A tyrosine stands out on the target, a DUF4442 domain-containing protein from Bacteroidota, offering a binder both an aromatic face and a hydroxyl group. It lies in a largely helical site, where nonpolar side chains are bordered by charged and polar ones. Every structure and binding effect described here was computed, and none was measured.

Target sequence: MSFYQELANLLEKSPNKHKYLKLFFNISPMYRRSCGRLIEISKDMHYIKGKIIFSYKNMNYMGTMFGGSMLSATDPIYMVQLTQILGKKYVVWDKSVKAKFKRPIKKTVWVEYIFTENEIKNIKKIIEEEDEITITKQLKIKDIEGNVYAELEKELYVSTLAFYKEKLRLRESNK

Starting binder, a 64-residue minibinder: GFTAADIQEDFEVLLFMYRLFVGPDNKDPDTIRAFAAESFDDLGYDDPELFEQVVEMMKEALNQ

The two are predicted to dock like this:
Amino acid sequence: MSFYQELANLLEKSPNKHKYLKLFFNISPMYRRSCGRLIEISKDMHYIKGKIIFSYKNMNYMGTMFGGSMLSATDPIYMVQLTQILGKKYVVWDKSVKAKFKRPIKKTVWVEYIFTENEIKNIKKIIEEEDEITITKQLKIKDIEGNVYAELEKELYVSTLAFYKEKLRLRESNK
Amino acid sequence: GFTAADIQEDFEVLLFMYRLFVGPDNKDPDTIRAFAAESFDDLGYDDPELFEQVVEMMKEALNQ
């Protein structure tokens, strides 16, 4: 039995899963290496706030924040967030990321991840009608004053678990 | 405020994450304490007596 299965079971049962997901990321070696830190996860999972700390650990040759730090610190958040909102009947995958590094960064910056109730309703409705959807999320990396330093565009694949399994079966049959 | 049930759940999660990220075989008291201290800050606790209690609970559980 894998530890990840045990964690999934624990989080499913707990009204405090938002608290434990925050702890999990912040103490995991993988996320620590990104120089990211989650500051807040709302109880319903619809709002997440994080920061990316600037230090010698993620300084590039030019003396500014390494773009890879921004990519790695933001990479897993939308997928985990949406997975927790939708639950076990759905599958969520990262598809792509596009990044625009608009201004050099020499300080800690912040990022917010938001899904509205209407977005979730629309995702579920389209999946009910079309079985799957690709969604696009816009992410802005800002300082405390709200100045934008980078913009990321994240594509996520979403479907029902049942549809995804059949899709994989058909793909294997057509090889 | 934190209830006794909430504290027990937090402890079980801390123990699980210790086993995952540090390893079930690392019983070094300084390592356990450092992990608990960092986790305690992230959980939002600010009670030195509760902290020492959690550290001792972790030491006991890992030596089972």

That tyrosine, Y20, met E9, D10 and V13 from the binder's first helix and L43 from its second. Further along the first helix, F16, M17, L20 and F21 lay against a nonpolar stretch of the target that included F3, L7, L23, F24 and I27. From the second helix, F35 reached the target's I27, E38 paired with its R32, and D42 with its K22 and R37.

Edits always refer to the binder. Each design was made from, and compared with, the best design up to that point, called the parent.

## Design 1: E9R+V13A+F21D

With E9R+V13A+F21D in place, the target was predicted to be engaged far worse than by the parent. No reliable binding arrangement emerged. In the parent, E9 hydrogen-bonded to the target's S14, N16 and Y20, V13 leaned on Y20, and F21 covered F24, I27, S28 and P29. Putting a carboxylate on that mostly nonpolar patch was plausibly costly, but the charge reversal and the shortened valine could also have contributed.

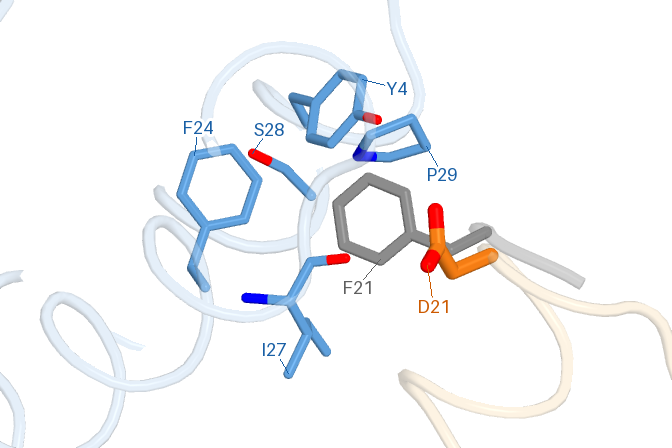
F21D is shown near the target's F24, I27, S28 and P29, with the old side chain gray, the new one orange and target residues blue. Throughout, dashed lines are the polar contacts of just the one model drawn; only those that persist from model to model count as bonds in the text.

## Design 2: E9I+F21L+E38H

The E9I+F21L+E38H variant, modelled with the target, was seemingly a far weaker binder. It too could not be placed with confidence. Leucine kept position 21 nonpolar, though without the broad ring. Isoleucine could not make the hydrogen bonds of E9, and histidine, usually uncharged, was an unlikely substitute in the salt bridge to the target's R32. These effects could not be separated.

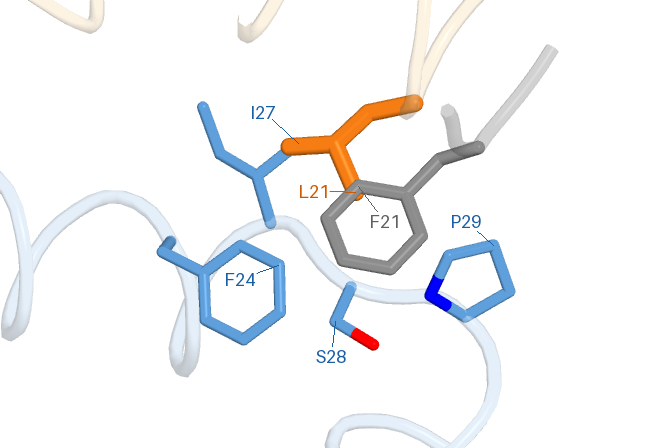
F21L is shown with the target's F24, I27, S28 and P29.

## Design 3: D41E

D41E was evaluated for its effect on binding, and the prediction was neutral. D41, in the second helix, had no stable contact, and the longer glutamate only grazed the target's R37. Meanwhile binder F16 lost the target's F3, and binder D42 its salt bridge to K22, without evident cost. The parent was kept.

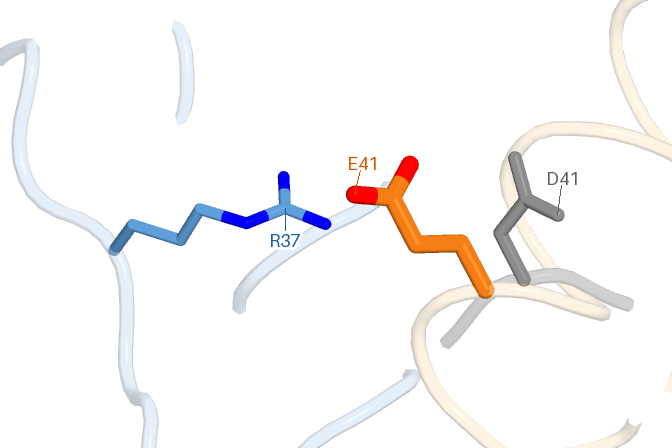
D41E is shown beside the target's R37.

## Design 4: L20R

With L20R in place, the target was predicted to be engaged about as well as by the parent. Arginine kept the leucine's contact with the target's F3 and added a salt bridge to E6, while binder F16 gained the target's L10 and binder F21 gained F3. The cost of taking charges out of water may have offset these additions. The edit was not retained.

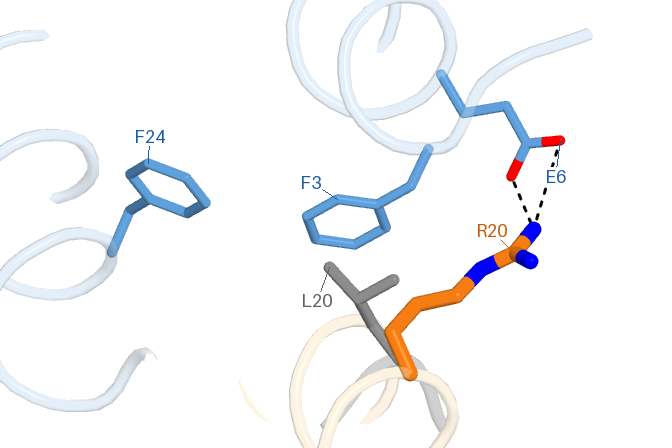
L20R is shown with the target's F3, E6 and F24.

## Design 5: F16Y

Modelled in complex with the target, the F16Y variant seemed no different as a binder. Phenylalanine had rested on the target's F3, E6 and L7. Tyrosine hydrogen-bonded to E6 and lay against L7 and L10, giving up F3. This looked like an even exchange, and the parent stayed.

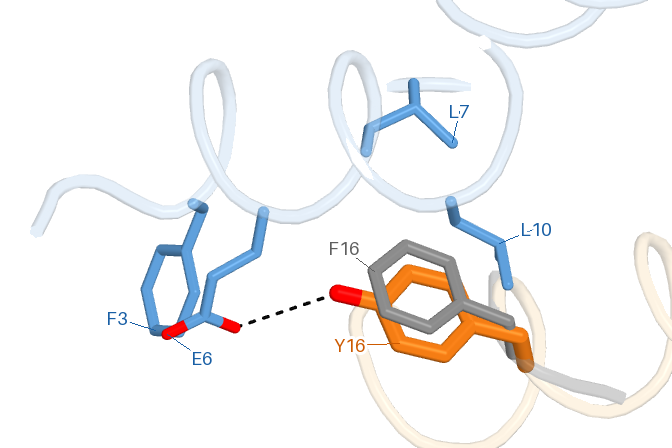
F16Y is shown with the target's F3, E6, L7 and L10.

## Design 6: D6A+F16L+F21R

The computed verdict on D6A+F16L+F21R was unfavorable. The complex was too uncertain for new contacts to be read. Binder D6 had made no lasting contact, so suspicion fell on the loss of the rings at 16 and 21, both of which had covered nonpolar target surface. Neither edit was isolated.

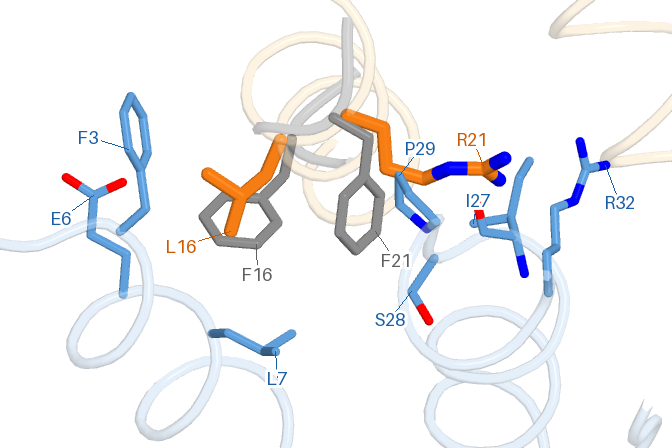
F21R and F16L, laid onto the earlier design's pose, are shown with the target's F3, E6, L7, I27, S28, P29 and R32.

## Design 7: F21T+F35Y+S39Y

With F21T+F35Y+S39Y in place, predicted engagement was far worse than the parent's. Again no dependable arrangement was found. Threonine was probably too small to cover the patch beneath F21. In the second helix, F35 had rested on the target's I27 and S39 had skimmed L23 and I27, so tyrosines at both positions may have crowded that surface.

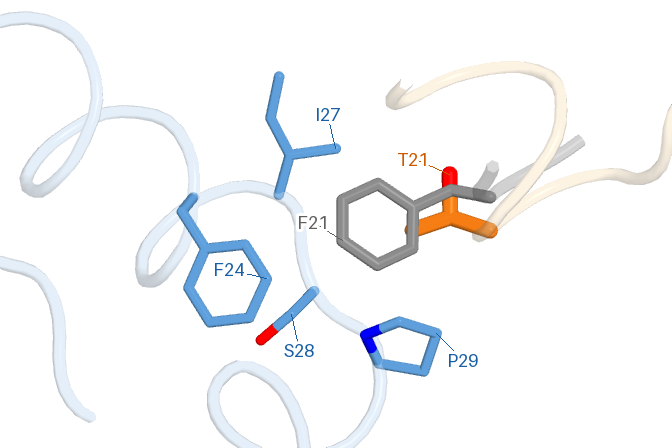
F21T is shown with the target's F24, I27, S28 and P29.

## Design 8: F35Q

The F35Q variant, modelled with the target, was seemingly a stronger binder. Glutamine only brushed the target's I27, where the ring had sat firmly. Binder M17 now reached I27 and binder D41 formed a salt bridge with R37, while binder L43 lost the target's Y20. A small resettling of the interface may have been responsible, since the glutamine's own contact did not explain the gain. This design became the parent.

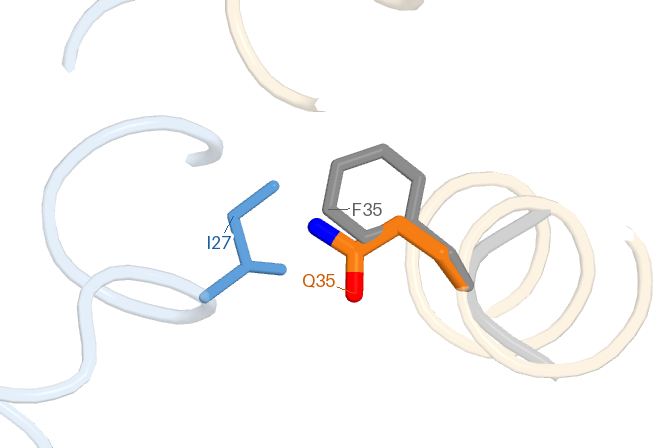
F35Q is shown beside the target's I27.

## Design 9: E12R

E12R was assessed for its effect on binding, and the prediction was strongly unfavorable. E12, in the first helix, had no persistent contact with the target, yet the variant yielded no trustworthy complex. The parent's contacts offered no explanation, and the edit was set aside.

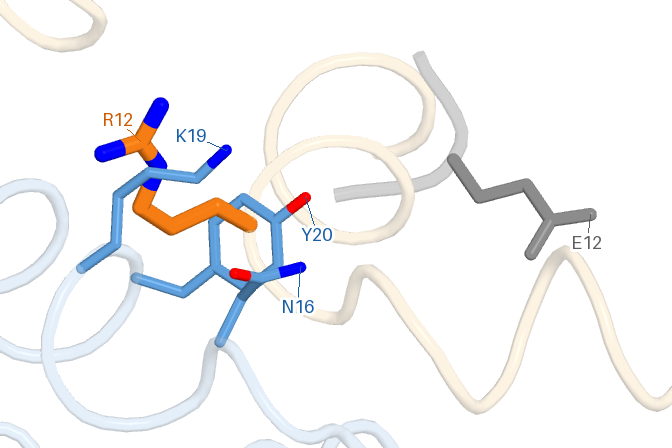
E12R, laid onto the earlier design's pose, is shown with the target's N16, K19 and Y20.

## Design 10: D10L+E12R+Q35F

With D10L+E12R+Q35F in place, the target was predicted to be engaged far better than by the parent. Binder D10 had formed a salt bridge with the target's K19 and hydrogen bonds to Y20. Leucine gave these up and simply lay against the tyrosine, while R12 rested on the target's L10. The restored F35 covered I27 again, and the M17–I27 and D41–R37 contacts of design 8 disappeared. Binder L20, S39 and L43 gained the target's F24, L23 and Y20, respectively.

The interface had thus traded polar bonds for nonpolar contact, which plausibly suited a tyrosine face flanked by leucines. Leucine may also have spared the cost of partly burying an aspartate. D10L was never tested alone, however, and the other edits had looked unhelpful in designs 8 and 9, so the credit belonged to the combination. It became the parent, differing from the start by D10L+E12R.

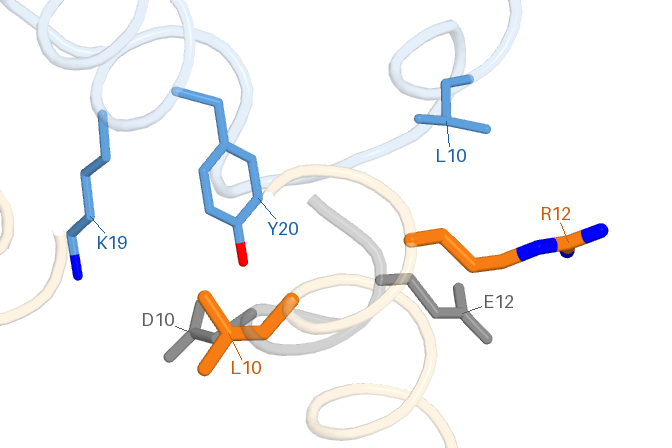
D10L and E12R are shown with the target's L10, K19 and Y20.

## Design 11: A4P+D30E+E49G

The modelled A4P+D30E+E49G variant was seemingly no different as a binder. These positions, in the first, second and third helices, had no stable target contact before or after. Proline and glycine can unsettle helices, but no penalty showed here. The parent was kept.

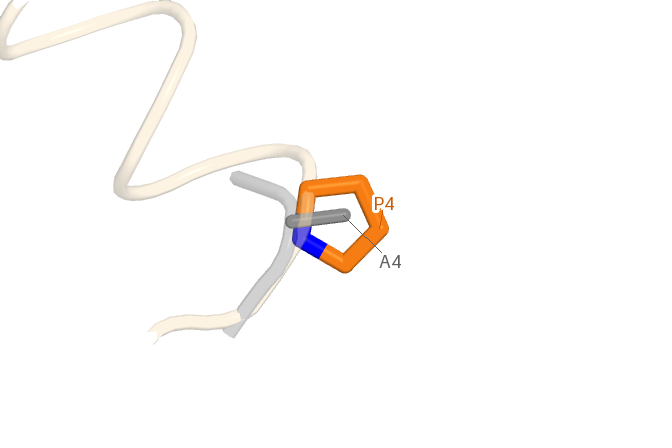
A4P is shown, with no target residue close enough to be drawn.

## Design 12: A4P

A4P alone was evaluated, and the computed call was neutral. Position 4 stayed clear of the target, although binder E38 picked up a contact with I27. Proline was probably tolerated because a helix's first turn does not need its backbone NH groups for helical hydrogen bonds. It was not carried forward.

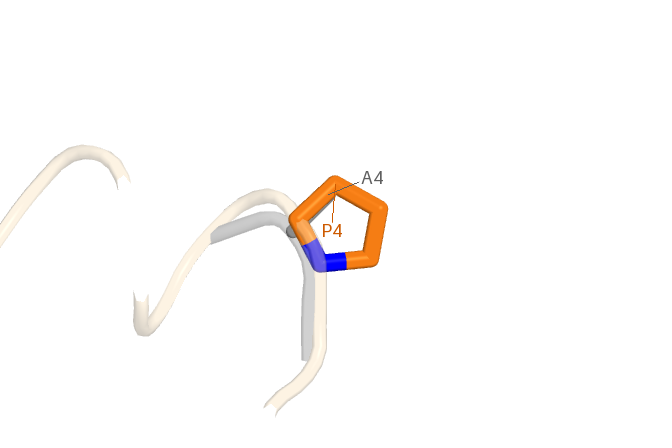
A4P is shown with no target residue in drawing range.

## Design 13: I7T+R19K+D30E

With I7T+R19K+D30E in place, predicted engagement matched the parent's. None of these binder positions held a target contact in either form, and the edits at 19 and 30 conserved charge, which probably explained the indifference. The parent stayed.

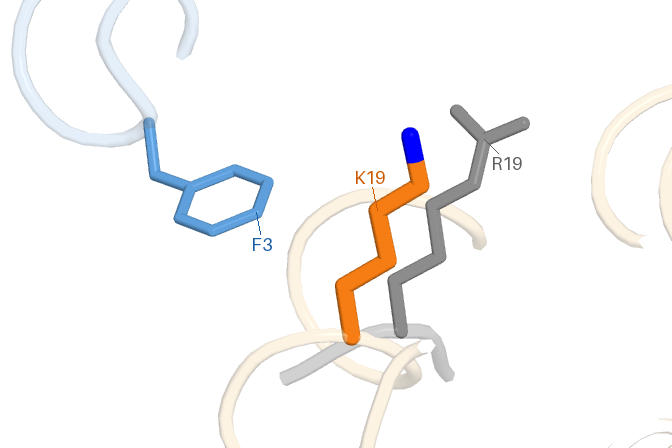
Binder edit R19K is shown with the target's F3.

## Design 14: T31E

Modelled with the target, the T31E variant appeared neither stronger nor weaker. Neither threonine nor glutamate at this second-helix position made a lasting contact, so the added charge apparently found no partner. The edit was dropped.

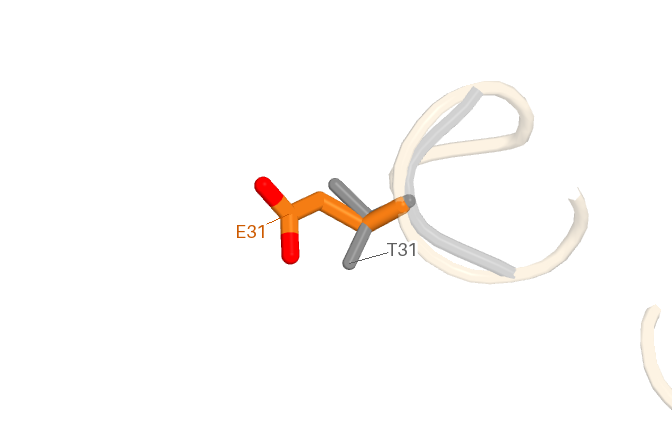
T31E is shown, with no target residue near enough to be drawn.

## Design 15: D41E

D41E was evaluated on the current parent, and the prediction was again neutral. This time neither acid engaged the target steadily. As in design 3, extra length did not secure a salt bridge with the target's R37, and the aspartate remained.

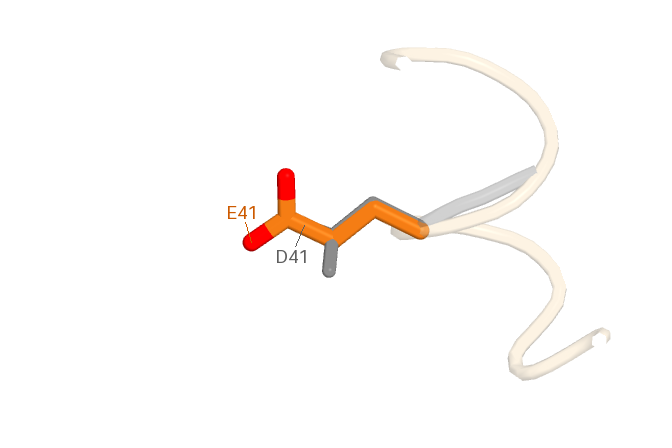
D41E is shown without target residues, none being close enough to draw.

## Design 16: L10Y

With L10Y in place, the target was predicted to be engaged worse than by the parent. Tyrosine, like leucine, lay against the target's Y20, but binder D42 lost its hydrogen bond to the backbone of L23. The bulkier, stiffer side chain may have shifted how the binder sat, though the contacts left the cause uncertain. Leucine was kept.

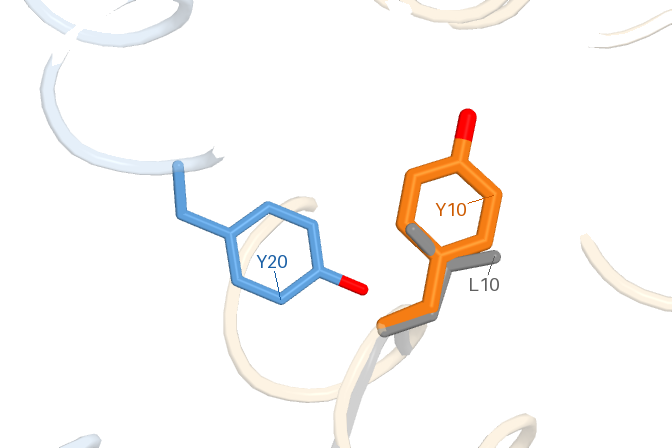
Binder edit L10Y is shown beside the target's Y20.

## Design 17: D42E

The D42E variant, modelled in the complex, seemed to bind much like the parent. Aspartate had paired with the target's K22, touched L23 and N26, and hydrogen-bonded to all of them. Glutamate kept the K22 salt bridge, the N26 hydrogen bond and the contacts with L23 and N26, and also reached R37 and I27, but lost the backbone-mediated bonds to K22 and L23. Binder F16 gained the target's L10, and binder M17 and E38 gained I27. Either acid apparently suited this polar edge, and the parent stayed.

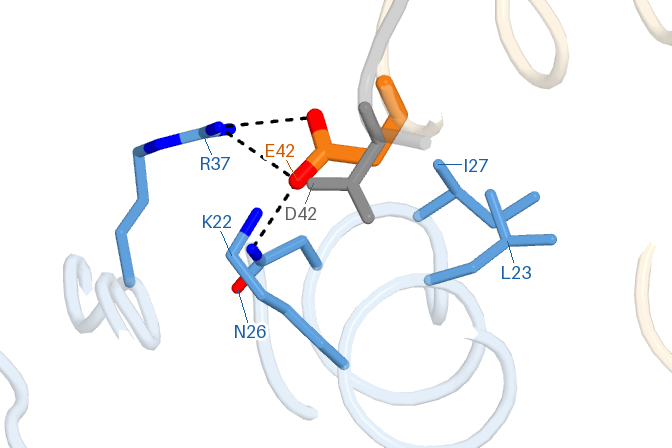
D42E is shown with the target's K22, L23, N26, I27 and R37.

## Design 18: V13I

V13I was assessed for its effect on binding, and the computed result was neutral. Valine already touched the target's L10 and Y20, and isoleucine extended to L11 as well. There was apparently room for another carbon but little reward for it, so valine remained.

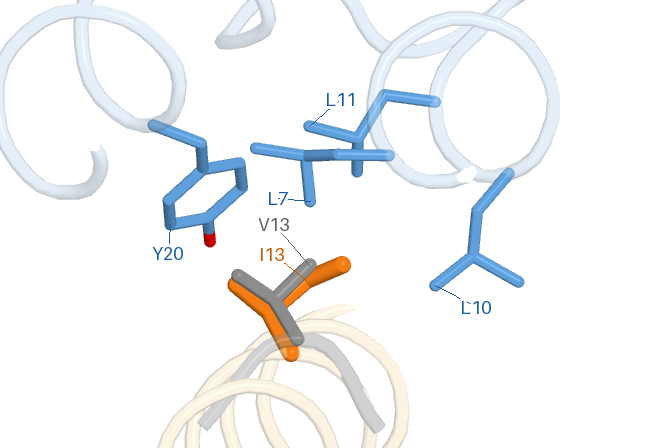
V13I is shown with the target's L7, L10, L11 and Y20.

## Design 19: D42P

With D42P in place, the target was predicted to be engaged far worse than by the parent. Proline still touched the target's L23, but the salt bridge to K22, the contact with N26 and all of the aspartate's hydrogen bonds were gone. Since glutamate had been tolerated, loss of the carboxylate was a likely cause, perhaps compounded by proline distorting the second helix.

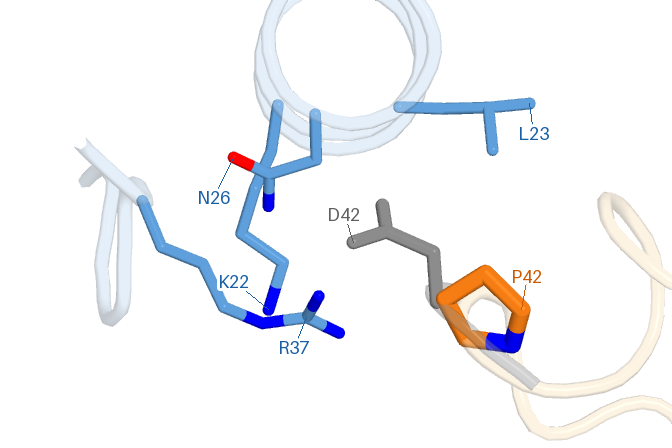
D42P is shown with the target's K22, L23, N26 and R37.

## What the target favored

The best design overall was design 10, which carried D10L+E12R relative to the start. It was predicted to bind far better than the starting binder, with a confidently modelled interface.

Final sequence: GFTAADIQELFRVLLFMYRLFVGPDNKDPDTIRAFAAESFDDLGYDDPELFEQVVEMMKEALNQ

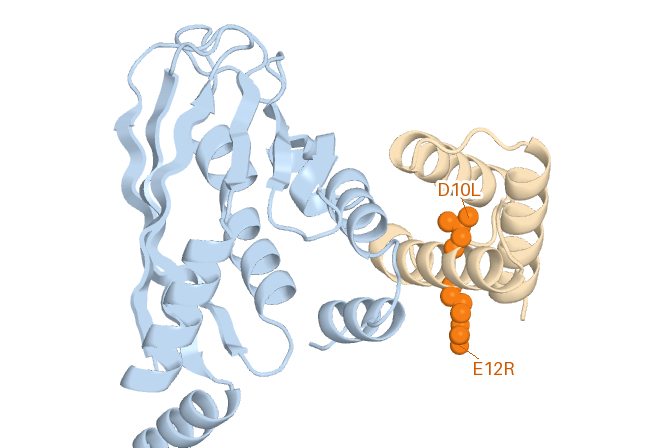
The whole final complex is shown with the target pale blue, the binder pale orange and the side chains that differ from the start as orange spheres.

The predictions favored nonpolar cover for the target's Y20, supplied by binder L10, V13 and L43, with E9 alongside hydrogen-bonding to the target's S14 and N16. Leucine suited binder position 10 better than tyrosine, and position 13 accepted valine or isoleucine. R12, resting on the target's L10, was favored only in the company of binder L10 and F35.

Binder F16, M17, L20 and F21 covered the rest of the nonpolar stretch. Position 16 accepted either ring tried, and position 20 accepted leucine or arginine. Every design that replaced F21 was predicted to be weaker, so phenylalanine was the safest choice, although other edits always accompanied its loss. Position 35, over the target's I27, depended on context: glutamine improved the starting design, yet the best design had phenylalanine.

At the polar edge, the predictions favored an acid at binder position 42, facing the target's K22 and N26, while binder E38 paired with R32. They argued against proline at 42, against E12R alone, and against combinations that removed the ring at 21. Most edits away from the interface changed little, and added contacts did not in themselves make a better predicted binder.